# A minibinder against a Fulvivirga STAS/SEC14 domain-containing protein

The starting design is a 74-residue minibinder that rests its third and fourth helices against a surface made mostly of loops on the target, a STAS/SEC14 domain-containing protein from Fulvivirga.

Target sequence: MNAEIETPITRLYAISNGTSLNFDPSGPYLIASWLGFAMSEEFRSFLDKSIGLIEEKVKEHGKLGWISDFREGKAVLDEDVQWATENWNSRASEAGLQYNALIIPENLFLGLAANDYKETTEQVEGIVVKRFKDIESARVWLSEVLNN

Starting design: SEESEEELLSMSVRELRERASSLLRELSGRGVGEGDSNFRLAKRLFSELGDDDKDREAYIFIIRVLLRERAKRQ

This is the structural model for those sequences.
Amino acid sequence: MNAEIETPITRLYAISNGTSLNFDPSGPYLIASWLGFAMSEEFRSFLDKSIGLIEEKVKEHGKLGWISDFREGKAVLDEDVQWATENWNSRASEAGLQYNALIIPENLFLGLAANDYKETTEQVEGIVVKRFKDIESARVWLSEVLNN
Amino acid sequence: SEESEEELLSMSVRELRERASSLLRELSGRGVGEGDSNFRLAKRLFSELGDDDKDREAYIFIIRVLLRERAKRQ
């Protein structure tokens, strides 16, 4: 029991390719750790399941951030990004989510999807999206916007 | 034919590559894809892959995408 092990990140659920939703109480924030590939049903049901957890964590903690971590992701279909923009964003915002840190490495094989998501989400009010190259800078930003 | 998830998981990387290549040729020959973003994504991914076990998941994804695109047009 030392300071380094104060608050472990808890896995809430995962899908078969290892993509997982995790909770970090130090934010607090949810971390969607994207791995490899997912077809639309897998992608959309993963995000659908998150809505109830967003609502629960916002109610429990009073605030909540979101990290979309694509560092190990390989591809996202354009129609799934469009669905997330048009459907999931509004439900997540209504559940209380305000901040989405998006981690996209330069060599990610996305269609046009991730760039479109950020631009479209910034036009749809309720969620502030900001792009980062690493999780540490995303955590610093979330600390600033959630606590200050 | 349309392979199930279990059938794809049992195929070798070479078999998966051949299947993905065949689907790309079939859909291209029908004129599918020049304006279809999913087809373009699949084609671009395919061009980056080889005969390595690390490419297995990418080939399975390409096949699933292309079978879905083919099914939309039947």

Binder F61 sits among target F37, M39, A75 and L77, while binder R44, L45 and E48 cover target F109. At the polar edge, binder S37, N38, R68 and K72 meet the target's acidic pair, D78 and E79. All structures and outcomes here are computed predictions, untested by experiment. Each design is made from, and compared with, the best one so far, called the parent.

## E48->D and A58->L

Binder E48 lies against target F109, and A58 against target F37. According to the prediction, this variant binds far worse than the parent. D48 has no stable contact, and although L58 still meets F37, binder L45 loses it. Binder N38 gains a hydrogen bond to the backbone of target D78. The larger leucine may disturb the fit around F37, but neither substitution is tested alone.

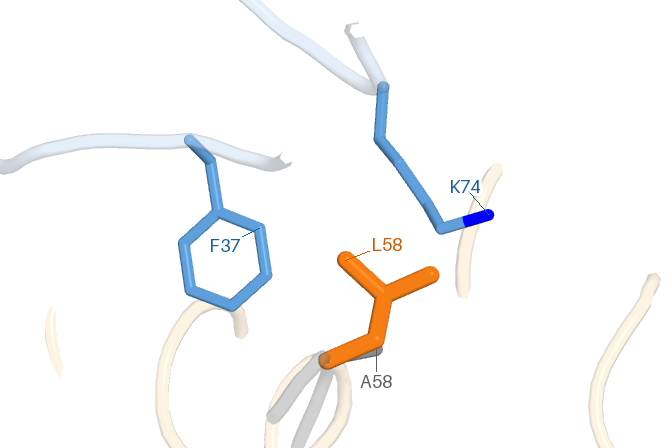
Binder A58->L, old side chain in gray and new in orange, with target F37 and K74 in blue. Each close-up shows one of several predicted models, with close polar atoms joined by dashes; the text counts only contacts that most of the models share.

## L41->K and K72->M

Binder L41 grazes target A75, V76, L77, F109 and L110, and K72 forms a salt bridge with target E79. The binder bearing both substitutions is predicted to underperform the parent. K41 pairs with target D78 and reaches L112, but M72 holds nothing, and binder S37 and E48 lose packing. The new salt bridge apparently does not repay these losses.

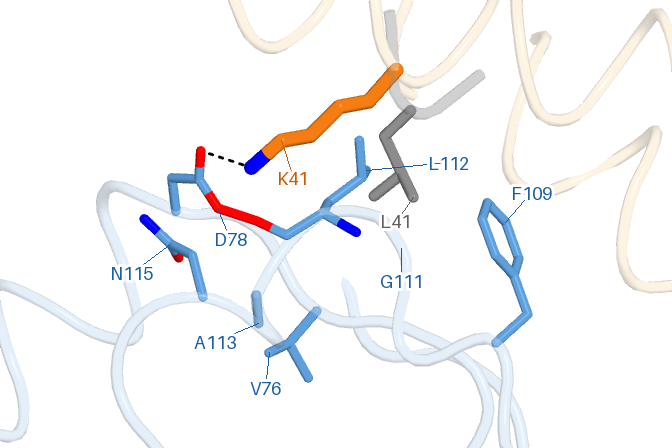
Binder L41->K with target V76, D78, F109, G111, L112, A113 and N115.

## E57->R and F61->L

Binder E57 touches target F37, beside the hydrophobic patch that F61 occupies. With these substitutions, binding is expected to fall far below the parent's. The design has no reliable placement, so its contacts cannot be read. Leucine may be too small to replace the aromatic ring, though the charge reversal could also matter.

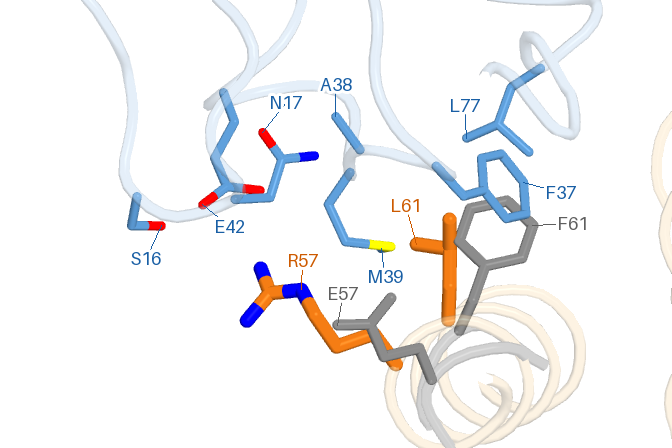
Binder F61->L and E57->R with target S16, N17, F37, A38, M39, E42 and L77.

## A58->S and R68->F

Binder A58 meets target F37, while R68 lies on target M39, hydrogen-bonds to S40 and pairs with E79. The prediction has this variant binding worse than the parent. S58 keeps its contact, but F68 finds no lasting partner. An aromatic ring probably suits this polar edge poorly.

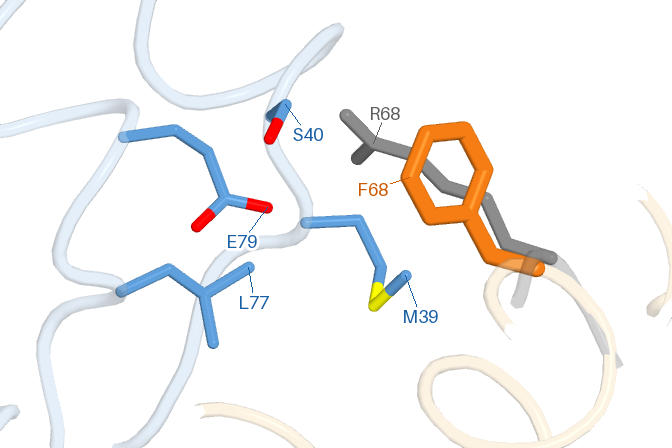
Binder R68->F with target M39, S40, L77 and E79.

## F61->L and R68->H

Binder F61 and R68 share target M39, one from the hydrophobic center and the other from the edge. This design is computed to underperform the parent by a wide margin. No dependable pose emerges. Shrinking both side chains may leave too little support around M39.

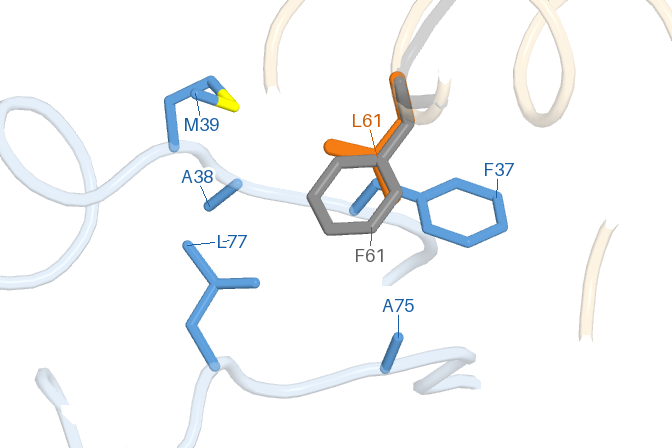
Binder F61->L, laid onto the parent's pose, with target F37, A38, M39, A75 and L77.

## R44->Y and F61->L

Binder R44 rests on target F109, and F61 spans target F37, M39, A75 and L77. Once both are replaced, binding is expected to drop sharply relative to the parent. The placement is again uncertain. F61->L has now fared badly with three different companions, which suggests that the ring matters without isolating it.

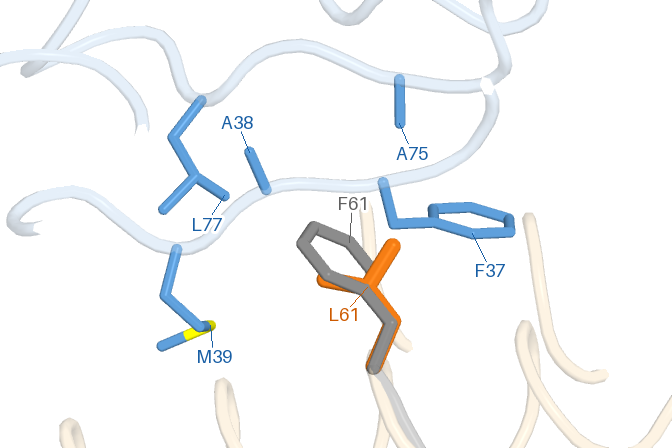
Binder F61->L, superimposed on the parent's pose, with target F37, A38, M39, A75 and L77.

## L41->I and R64->Q

Binder L41 lightly touches the loops around target L77 and F109, and R64 lies along target M39. According to the prediction, the variant binds much worse than the parent. I41 only brushes target D78, L110 and G111. Q64 stays on M39, though binder V65 loses it. These modest shifts do not explain so large a drop.

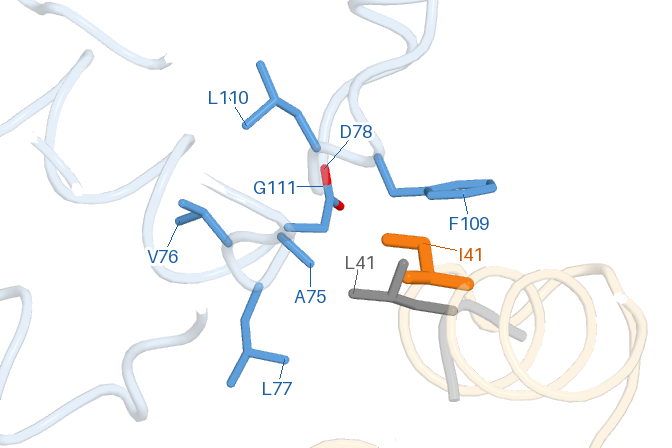
Binder L41->I with target A75, V76, L77, D78, F109, L110 and G111.

## L45->M and A58->L

Binder L45 bridges target F37 and F109, and A58 also meets F37. The binder carrying this pair is predicted to underperform the parent. M45 now touches target A75 and F109, L58 turns to target K74, and binder S37 loses its hydrogen bond to target D78. Both new side chains leave F37, suggesting that they fit less well around its ring.

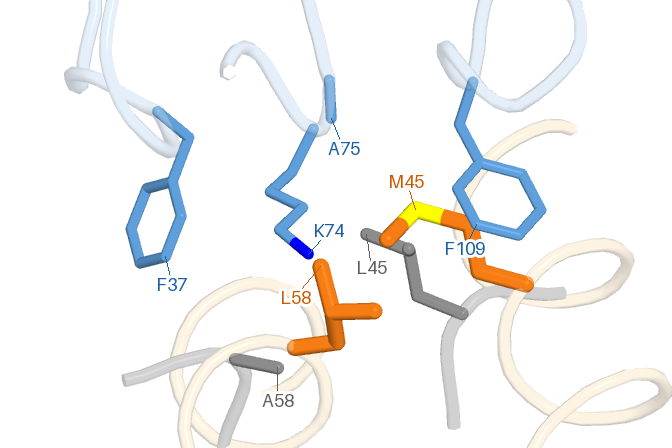
Binder L45->M and A58->L with target F37, K74, A75 and F109.

## L41->R and A58->R

Binder L41 skims mostly nonpolar target loops, and A58 sits against target F37. With two arginines in their place, expected binding falls far below the parent's. The binder has no trustworthy pose. Long, charged side chains are probably hard to accommodate at one or both sites.

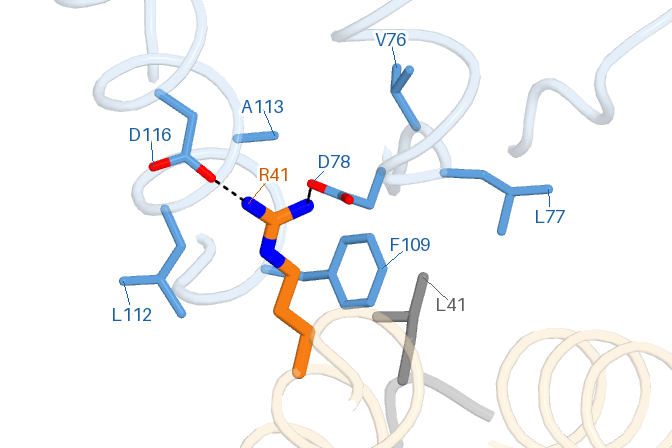
Binder L41->R with target V76, L77, D78, F109, L112, A113 and D116.

## E57->F and R68->A

Binder E57 contacts target F37, and R68 contacts target M39, S40 and E79. The variant is predicted to bind far worse than the parent. F57 scarcely reaches F37, and A68 only grazes M39. The added ring seems to find no useful stacking, while alanine offers neither reach nor polarity.

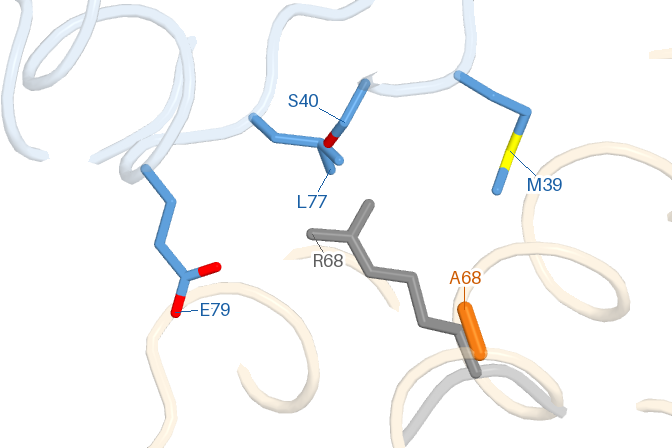
Binder R68->A with target M39, S40, L77 and E79.

## S37->A and E48->F

Binder S37 hydrogen-bonds to target D78, and E48 leans on target F109. This design underperforms the parent in the prediction. A37 and F48 touch the same partners, but alanine has no hydroxyl for the hydrogen bond. That loss may contribute, as may the extra bulk beside F109.

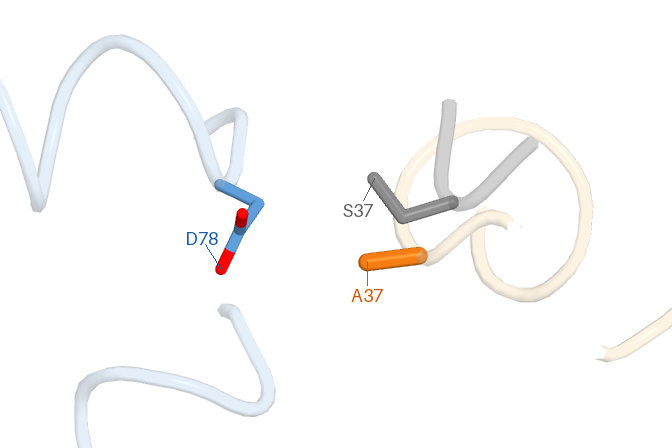
Binder S37->A with target D78.

## N38->F and R64->E

Binder N38 hydrogen-bonds to target E79, and R64 rests on target M39. After these substitutions, binding is expected to decrease greatly relative to the parent. No pose is reliable enough to interpret. Phenylalanine may crowd the edge, and glutamate adds negative charge to a face that approaches acidic target residues.

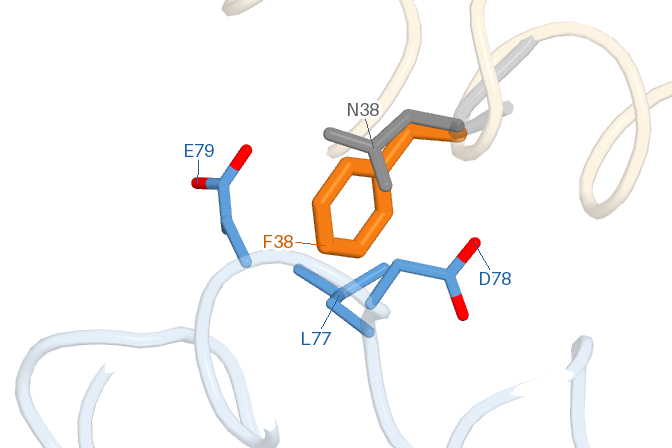
Binder N38->F, laid onto the parent's pose, with target L77, D78 and E79.

## E57->D and A58->E

Binder E57 and A58 both lie against target F37. According to the prediction, this variant binds worse than the parent. E58 keeps F37 and adds a salt bridge to target K74, but D57 hardly touches F37 and binder L45 loses it. A close fit around the ring seems worth more than the added charge pair.

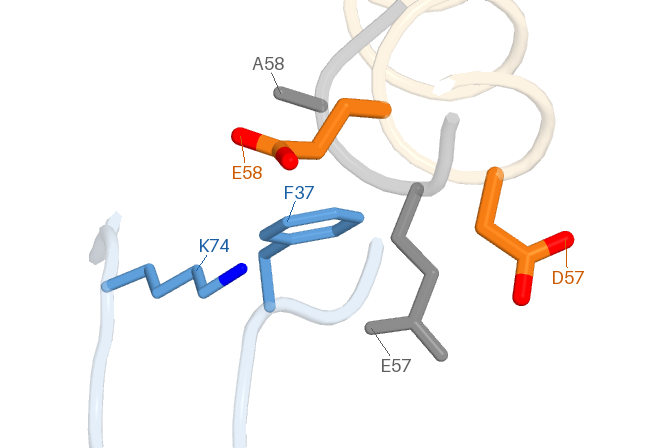
Binder A58->E and E57->D with target F37 and K74.

## E48->S and R73->L

Binder E48 touches target F109, whereas R73 has no regular partner on the target. The binder bearing these substitutions is predicted to perform like the parent, and they are not kept. S48 only brushes F109, and L73 stays out of the interface. Close packing from position 48 appears dispensable.

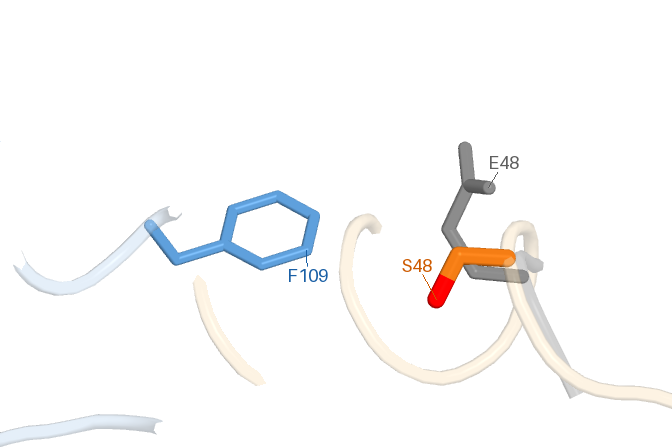
Binder E48->S with target F109.

## E5->K and R68->Q

Binder E5, in the first helix, makes no stable target contact, while R68 engages target M39, S40 and E79. With this pair, binding is expected to increase, and the design becomes the parent. K5 lightly touches target E42, and Q68 stays in faint contact with arginine's three partners.

The salt bridge from position 68 is evidently not essential. Glutamine may keep a flexible, polar reach that phenylalanine, histidine and alanine lack, and K5 may complement the charge of E42. Their contributions cannot be separated.

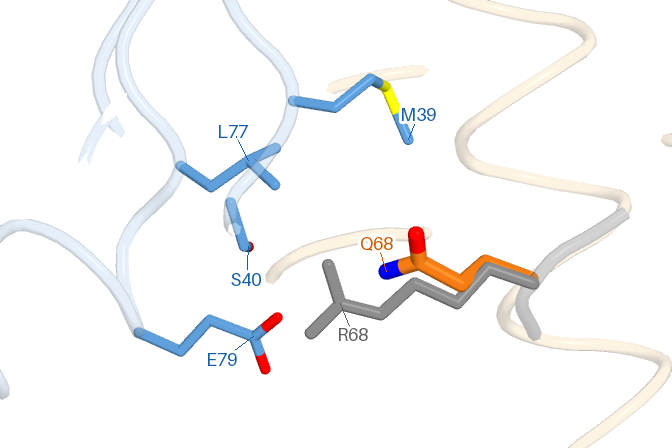
Binder R68->Q with target M39, S40, L77 and E79.

## N38->T and E57->D

In the parent, now carrying K5 and Q68, N38 hydrogen-bonds to target E79 and E57 meets target F37. The variant is predicted to bind better than this parent, and both substitutions are carried forward. T38 only grazes target L77 and E79, D57 rests on F37, and binder F61 loses target A75.

These contacts do not explain the gain. Since E57->D also appears in a poorer design alongside A58->E, the glutamate is the likelier cause of that earlier loss, although the parents differ.

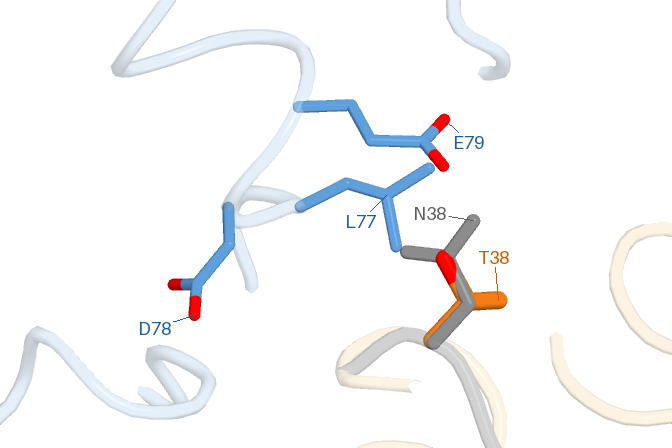
Binder N38->T with target L77, D78 and E79.

## Y59->L and V65->A

Binder Y59 has no persistent target contact, and V65 touches target M39 and L77. This design is computed to perform about like the parent, which is retained. A65 keeps only M39, and binder R44 loses a hydrogen bond to the backbone of target L110. Binder L41 and F61 gain packing against target A75, and F61 also against target A38, which may compensate.

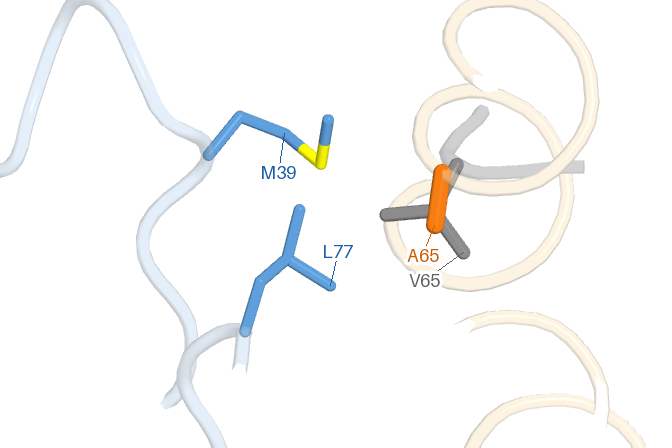
Binder V65->A with target M39 and L77.

## The design with E5->K, N38->T, E57->D and R68->Q

The best design overall carries these four substitutions. It is predicted to bind better than the starting design, and its interface is modelled with confidence.

Final design: SEESKEELLSMSVRELRERASSLLRELSGRGVGEGDSTFRLAKRLFSELGDDDKDRDAYIFIIRVLLQERAKRQ

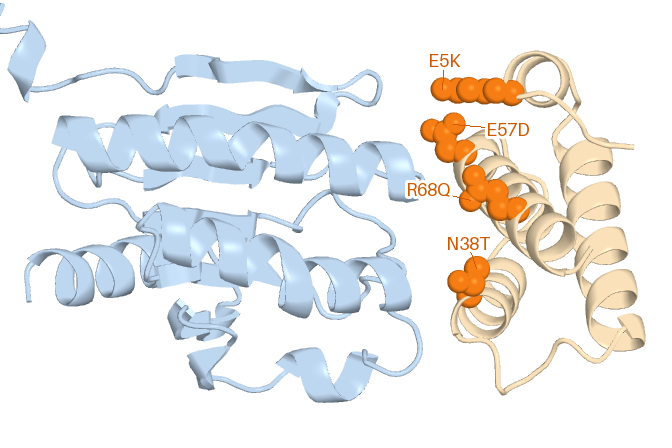
The final complex, with the target in pale blue, the binder in pale orange and the side chains that differ from the start as orange spheres.

## What the target wants from a binder

The predictions favor a hydrophobic center, with aromatic binder F61 against target F37, M39 and L77, binder L45 between target F37 and F109, and binder L41 against target L77 and G111. They also favor a small residue at binder position 58, since every design that enlarges this alanine does worse. Binder R44 on target F109 and R64 on target M39 are retained, while positions 48 and 65 can accept serine and alanine, respectively.

Near target D78 and E79, the favored binder residues are polar: S37, T38, Q68 and K72, the last forming a salt bridge with E79. The best design also has a short acidic residue at 57 and a lysine at 5. Because substitutions come in pairs throughout, each preference is an inference. The predictions argue against shrinking binder F61, putting a positive charge at 41, placing aromatic rings at 38 or 68, and trading packing around target F37 for a new salt bridge.